The residue that most marks this site is a tryptophan, exposed on a β-strand and flanked by glycine and arginine. Beside it runs a helix bearing lysines and an aspartate, and the loops at the edge add another aspartate and a glycine. The target is a bacterial HicA-family toxin, the RNA-cleaving partner in a toxin–antitoxin pair. The binder is a nanobody.

Everything below is computed, not measured: structures and rankings alike come from a model's scoring of the interface, so real binding remains unknown.

Target sequence: MHKLKPLKPEKIVGALKKLGFTLVRQSGSHAVYRHSDGRWTTVSIHKGKDVSKGVLRKILKDVGLNMEGFKKYL

Starting nanobody: QVQLQESGGGLVQAGGSLRLTCALSERISSLFGVGWFRQPPGKEREFVASLRVRDDSTHYTDSVKGRFTISRDNAENTLYLQMNSLKTEDTAVYYCAARRLDENLGEGYHGYWGQGTQVTVSS

The predicted pose of the binder on its target:
Amino acid sequence: MHKLKPLKPEKIVGALKKLGFTLVRQSGSHAVYRHSDGRWTTVSIHKGKDVSKGVLRKILKDVGLNMEGFKKYL
Amino acid sequence: QVQLQESGGGLVQAGGSLRLTCALSERISSLFGVGWFRQPPGKEREFVASLRVRDDSTHYTDSVKGRFTISRDNAENTLYLQMNSLKTEDTAVYYCAARRLDENLGEGYHGYWGQGTQVTVSS
């Protein structure tokens, strides 16, 4: 029984950096993060807003993690 | 296990084109991702291009954008790298790669690599 919680963009970015992803492009509110193994994802940064559960699920799919694995880096 | 075999490398003049081909031992649609990497002389292997199987989206390293195109042919079970406007800096051994998720880890991936094909760009 695992519960998804909304997260601020900076928490997601922090976890991505711990996983080895680095910022490779930013255009407005959209930042592209890439791992040296070829994985990448886009994080939308909207001031004062949590990342929606749907967007979080997309990010996890992009990087090949489930929520349990991702939580280890929060 | 996923087996990968690259072909199409060779010697080409700067400004020329090559098309690399990668034959895979299993269907690309069953993988998490596929991509191309290269190892320039005396350097570590580096990322070139990747294709995310879920949605066919692509991502390229900056130095090859607009010149290289990754694509696939599901009927032929083949991954391609079209390389245009080649530069001497593109000289490297090129590797095809595939990635599958490990259901037991919840993080990470298992990568599979081809043997590599030499691309040499002369000035």

Numbering is sequential along each chain. The tryptophan is W40, next to G38 and R39; the helix carries K58, K61 and D62; the loops hold D37 and G64. In the starting model, the binder's CDR2 lay along the strand and reached the helix, F32 of CDR1 sat near K61 and G64, and CDR3 covered the loops. Each candidate was compared with the baseline, the best design so far.

### Candidate 1: E107D

This mutation shortened an acidic CDR3 side chain, and the candidate was a poorer predicted binder; the baseline stood. E107 had hydrogen-bonded to the target's Y73 and lain against L65. With D107 the model settled on no dependable placement, perhaps because the shorter side chain could not reach as far.

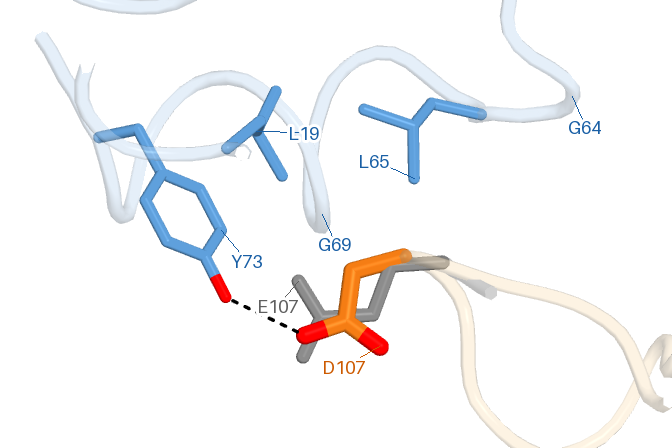
Close-up of E107D, with the old side chain in gray, the new one in orange and target residues, including L65 and Y73, in blue. These views use one predicted model apiece and draw its polar contacts as dashes; the text goes by what most predictions agree on, which may be fewer bonds.

### Candidate 2: S57D

In CDR2, S57 became aspartate. The modelled interface improved, and D57 joined the baseline. Both side chains lay against W40, while the binder's Y109 gained a hydrogen bond to R39. A negative charge may suit a site this rich in arginine and lysine, though D57 itself touched neither.

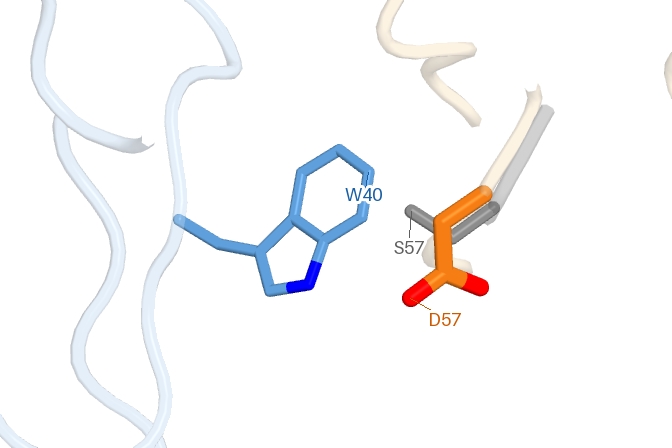
Close-up of S57D beside the target's W40.

### Candidate 3: R99K/L105V

Two CDR3 mutations came together here, and the pair scored far below the baseline, which was kept. R99 had lain against D37, and L105 had come only near L65. No reliable position emerged for either replacement. Both swaps are conservative, so the contacts do not explain so large a drop, nor which mutation caused it.

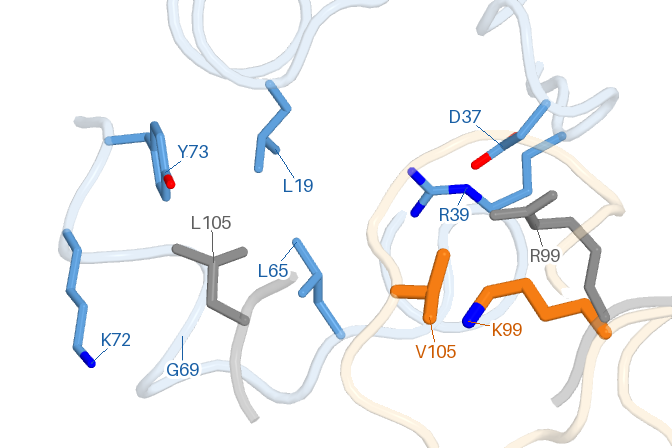
Close-up of R99K/L105V laid onto the earlier design's pose, with D37, R39 and L65 among the target residues.

### Candidate 4: D57S/H59E

This pair restored serine at 57 and put an acid at 59, also in CDR2. The score was essentially level, and the baseline was retained. S57 still lay against W40. H59 had hydrogen-bonded to R34; E59 formed salt bridges with R25 and R34 instead. Y109, however, lost its contact with D37, which may have offset the added charge pairing.

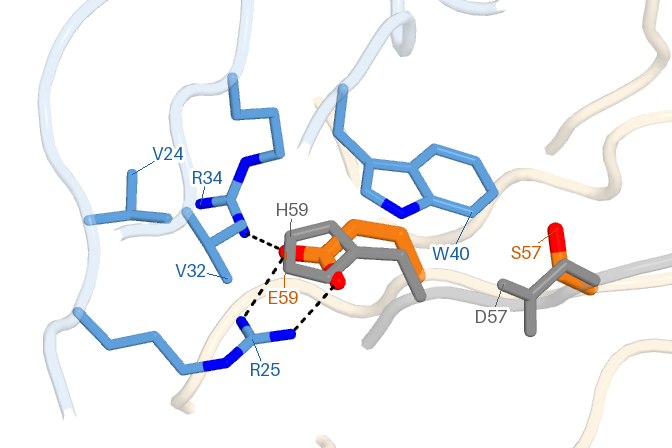
Close-up of H59E/D57S, with R25, R34 and W40 among the target residues.

### Candidate 5: F32S

F32, in CDR1, became serine, and the candidate was much less likely to bind, by the model. The baseline did not change. F32 had lain against R39, V63 and G64, whereas S32 came only near K61. The whole pose shifted, and framework F47 left R34. A small polar side chain probably cannot fill the space of a phenyl ring.

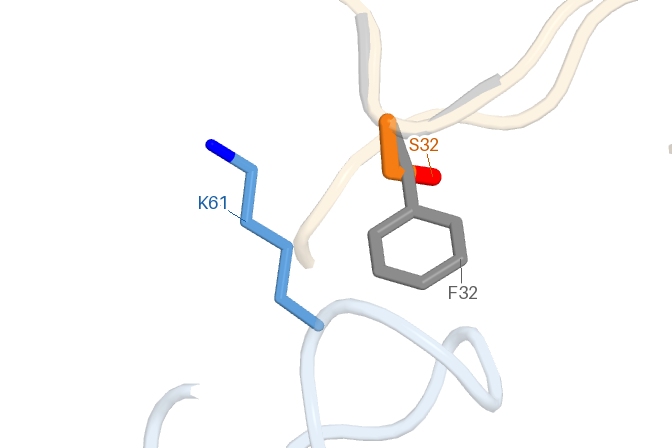
Close-up of F32S near the target's K61, with the old binder laid onto the new pose.

### Candidate 6: F32Y/E103R

Here F32 became tyrosine, and E103 of CDR3 became arginine. The modelled interface deteriorated sharply, leaving the baseline in place. E103 had made no steady contact, and neither new side chain could be placed with confidence. Tyrosine's added hydroxyl may be unwelcome where F32 sat, but the new positive charge could equally be at fault.

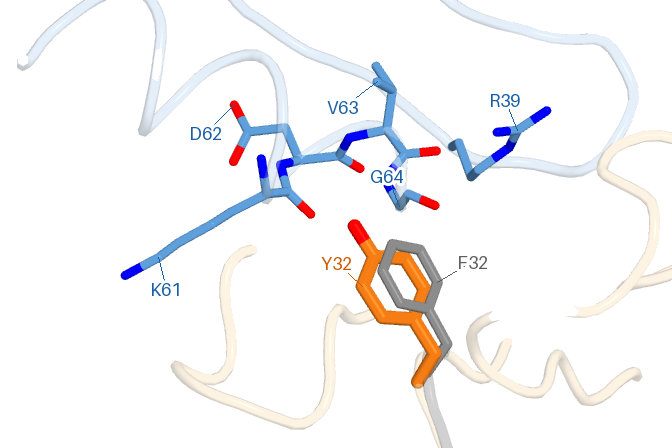
Close-up of F32Y laid onto the earlier design's pose, with R39, K61, V63 and G64 among the target residues.

### Candidate 7: R52H/N104W

R52 of CDR2 became histidine and N104 of CDR3 tryptophan; the result was a far poorer predicted binder, and the baseline held. R52 had lain against W40 and D62, its side chain bonded to W40's backbone and paired in a salt bridge with D62, despite K58 nearby. N104 had no steady contact. The new pose was not trustworthy. Histidine, shorter and usually uncharged, would probably serve D62 less well, though N104W may share the blame.

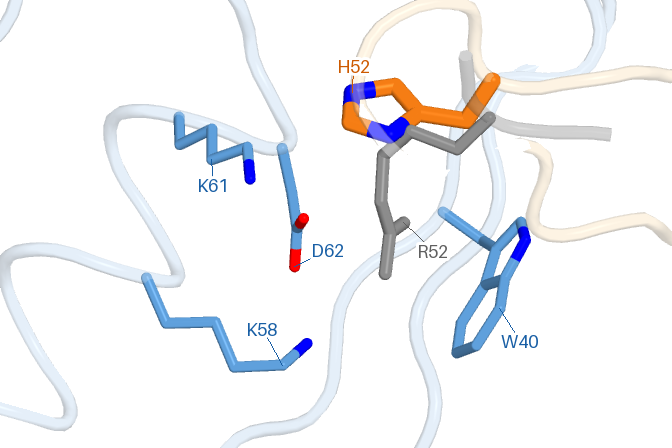
Close-up of R52H, with W40, K58 and D62 among the target residues.

### Candidate 8: G33Y/D102N

G33 of CDR1 became tyrosine and D102 of CDR3 asparagine. This candidate scored above the baseline, and both mutations were carried forward. G33 had touched nothing; Y33 lay against G38 and R39, and its side chain hydrogen-bonded to the backbone of W40 and D62. Position 102 made no steady contact before or after. The new contacts at Y33 are a plausible reason for the gain, but the two mutations were never separated.

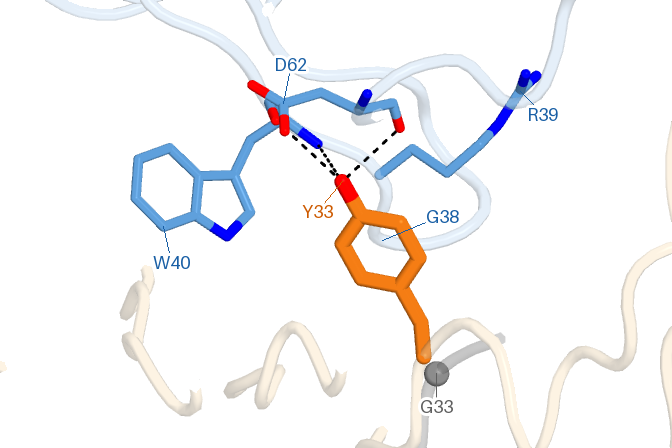
Close-up of G33Y, with the target's G38, R39, W40 and D62.

### Candidate 9: R52T/E107I

With threonine at 52 and isoleucine at 107, the candidate fell far below the baseline, which was unchanged. R52 still held W40 and D62 as before, while E107 now came only near G64, L65 and N66. The model gave no dependable pose. Threonine has no charge to pair with D62, a likely part of the loss, though E107I was not tested alone.

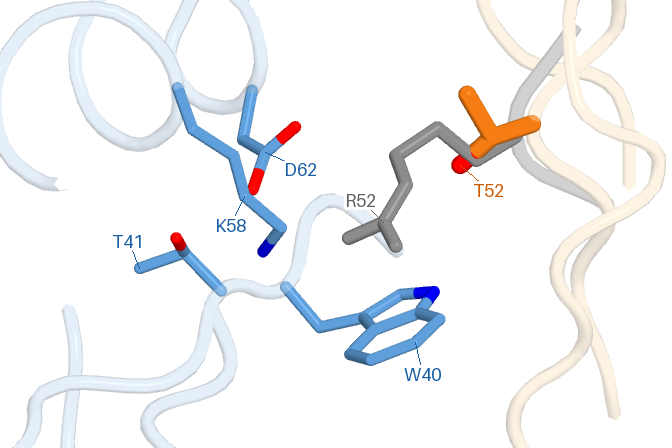
Close-up of R52T laid onto the earlier design's pose, with W40, K58 and D62 among the target residues.

### Candidate 10: F32I/T58S

Isoleucine replaced F32, and serine replaced T58 in CDR2. By the model this version was less likely to bind, so the baseline remained. F32 had lain against R39, D62, V63 and G64; I32 came only near K61 and G64. Position 58 stayed at the fringe of W40 either way. Isoleucine is greasy but smaller and lacks the ring, which may be why contact was lost.

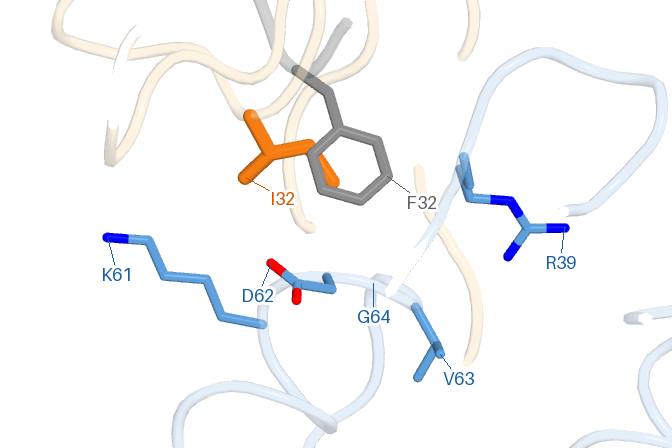
Close-up of F32I, with R39, K61, V63 and G64 among the target residues.

### Candidate 11: R99L/Y109M

Both mutations fell in CDR3, and together they made a better predicted binder; L99 and M109 entered the baseline. R99 had bonded through its side chain to D37's backbone, while L99 lay against D37 and R39. Y109 had touched D37 and R39; M109 kept only R39. Removing a positive charge near R39 may have helped, though the pair leaves the credit undivided.

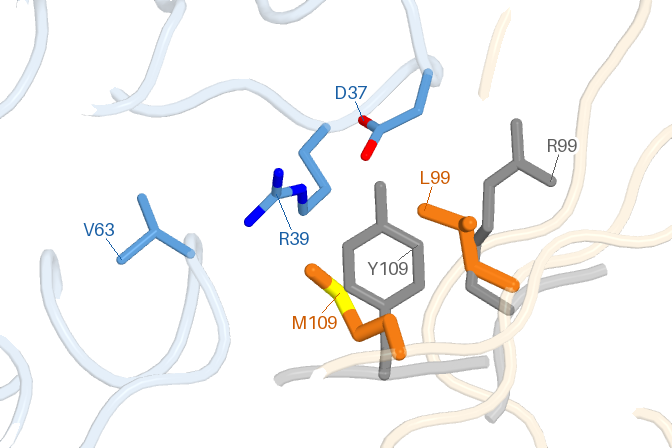
Close-up of Y109M/R99L, with the target's D37, R39 and V63.

### Candidate 12: D57W

D57 became tryptophan, and the modelled interface grew much worse. The baseline was kept. W57 still lay against W40, and M109 even gained G64, while F32 lost K61. These contacts do not account for the size of the drop; the great bulk of the new side chain is one possible cause.

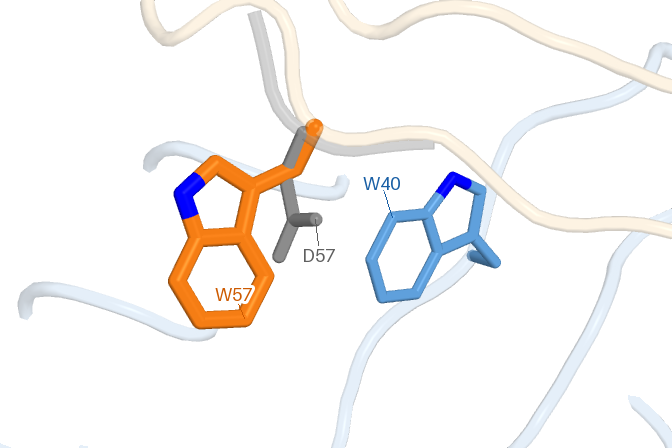
Close-up of D57W beside the target's W40.

### Candidate 13: L101E

A charged glutamate took the place of L101 in CDR3, with almost no effect on the score; the baseline stayed. L101 had lain against G64, which E101 only approached, and F32 lost K61. Such a drastic swap at so little cost suggests that this contact carries little weight.

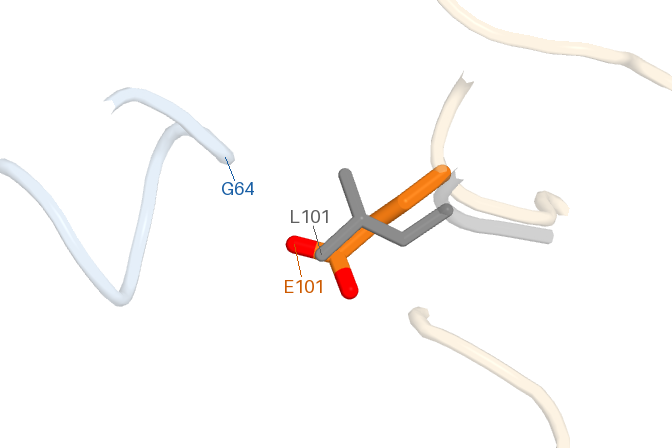
Close-up of L101E beside the target's G64.

### Candidate 14: S50Y/L101I

S50 of CDR2 became tyrosine and L101 isoleucine. The candidate was a far poorer predicted binder, and the baseline went on unaltered. S50 had lain against G38, its side chain bonded to that glycine's backbone. No convincing placement was found for either new residue. Tyrosine is probably too large for this close approach, though L101I came with it.

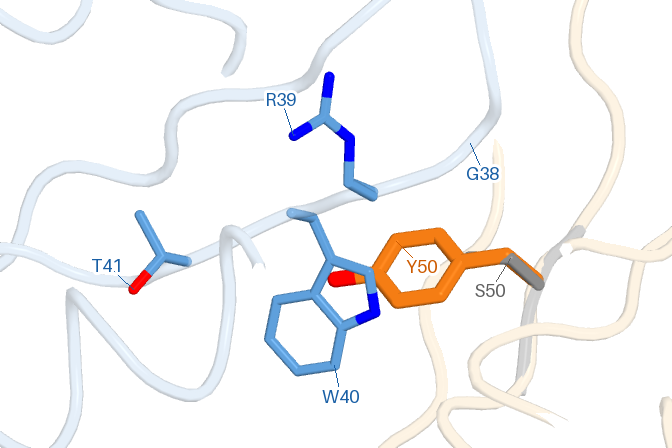
Close-up of S50Y laid onto the earlier design's pose, with the target's G38, R39, W40 and T41.

### Candidate 15: F32I/L105Q

This candidate paired isoleucine at 32 with glutamine at 105, and it scored far below the baseline, which was retained. F32 had touched R39, K61, V63 and G64; I32 merely neared K61. L105 had lain against N66, which Q105 only skirted. The smaller side chain at 32 again seems a likely contributor, with L105Q not ruled out.

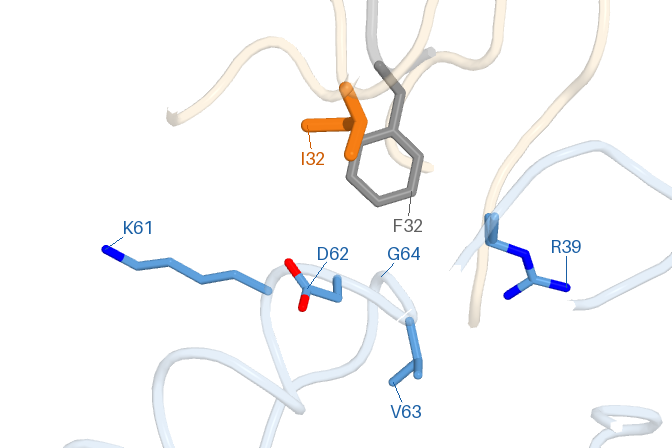
Close-up of F32I, with R39, K61, V63 and G64 among the target residues.

### Candidate 16: Y33W

Tryptophan replaced Y33, and predicted binding became much less likely. The baseline was untouched. Y33 had lain against R39 and W40 and bonded to the backbone of W40 and D62. W33 turned to G38 instead, bonding to its backbone, and gave up the rest. Tryptophan is larger and has no hydroxyl, which may explain the exchange.

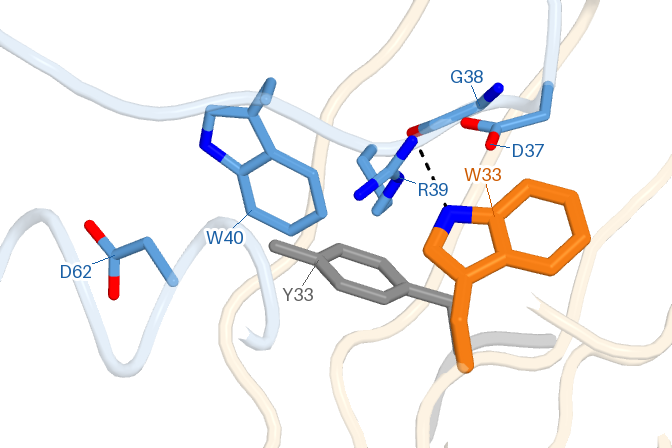
Close-up of Y33W, with G38, R39, W40 and D62 among the target residues.

### Candidate 17: R52V

Valine at 52, tested alone, made a far poorer predicted binder, and the baseline stood. R52's salt bridge with D62 and its bond to W40's backbone had no successor, as the model offered no reliable pose. An uncharged, nonpolar side chain can supply neither interaction, the likeliest reason for the loss.

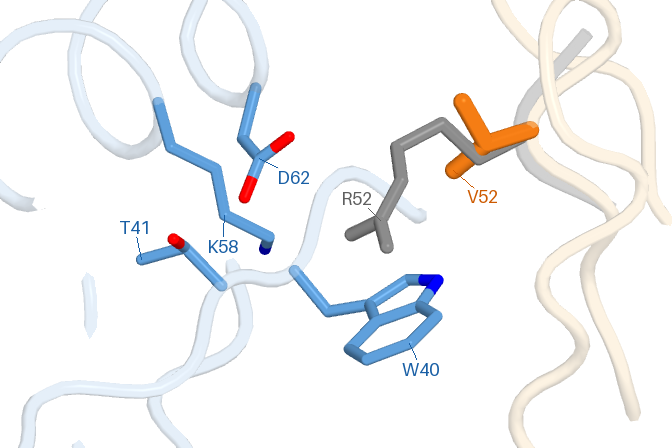
Close-up of R52V laid onto the earlier design's pose, with W40, K58 and D62 among the target residues.

### Candidate 18: S50Q/D57S

Glutamine went in at 50 and serine returned at 57; the modelled interface deteriorated badly, and the baseline was kept. Q50 still bonded to G38's backbone, added D37's, and also lay against W40. S57 kept W40 as well. More contacts with a much lower score is a result the contacts cannot explain, though glutamine's extra size may strain a tight spot.

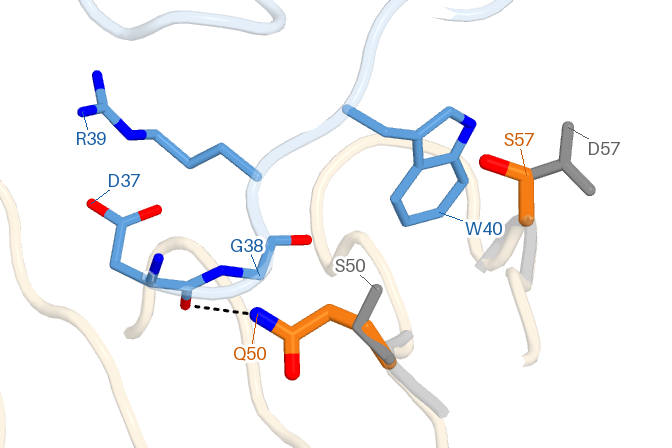
Close-up of S50Q/D57S, with the target's D37, G38, R39 and W40.

### The final design

The best design was the baseline set by R99L/Y109M. It carried S57D, G33Y, D102N, R99L and Y109M, and scored far above the start, by the model.

Final nanobody: QVQLQESGGGLVQAGGSLRLTCALSERISSLFYVGWFRQPPGKEREFVASLRVRDDDTHYTDSVKGRFTISRDNAENTLYLQMNSLKTEDTAVYYCAALRLNENLGEGMHGYWGQGTQVTVSS

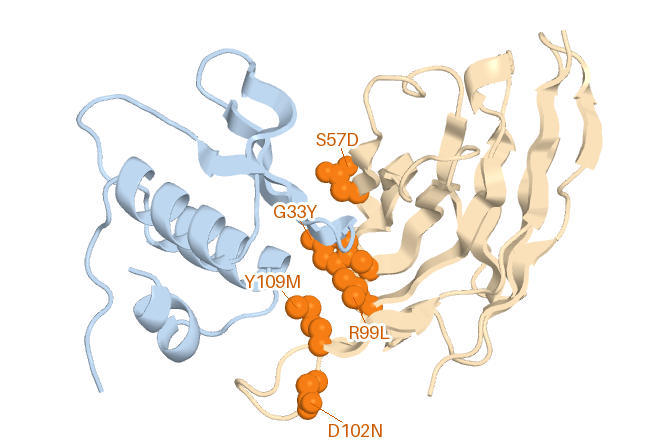
The whole final complex, with the target in pale blue, the binder in pale orange and the side chains that differ from the start as orange spheres.

### What this target wants from a binder

The predictions favor an arginine at 52, where D62 and W40's backbone were engaged together; valine alone failed badly, and histidine and threonine fared no better in pairs. They favor phenylalanine at 32, against R39 and G64: serine alone was far worse, and every pair that replaced this residue lost ground.

Tyrosine looks well suited to 33, where tryptophan did much worse, though its arrival was tested only alongside D102N. At 50, a small serine beside G38 seems best, with the doubt that both larger replacements came in pairs. At 57, aspartate improved on serine and tryptophan is best avoided, but serine cost little when paired with H59E.

In CDR3, leucine at 99 and methionine at 109 are favored as a pair near R39. Position 101 tolerated even glutamate. Shortening E107 was unfavorable in the starting design. Above all, the predictions warn against judging a mutation by its number of contacts: W57 and Q50 both kept theirs, and both candidates scored far lower.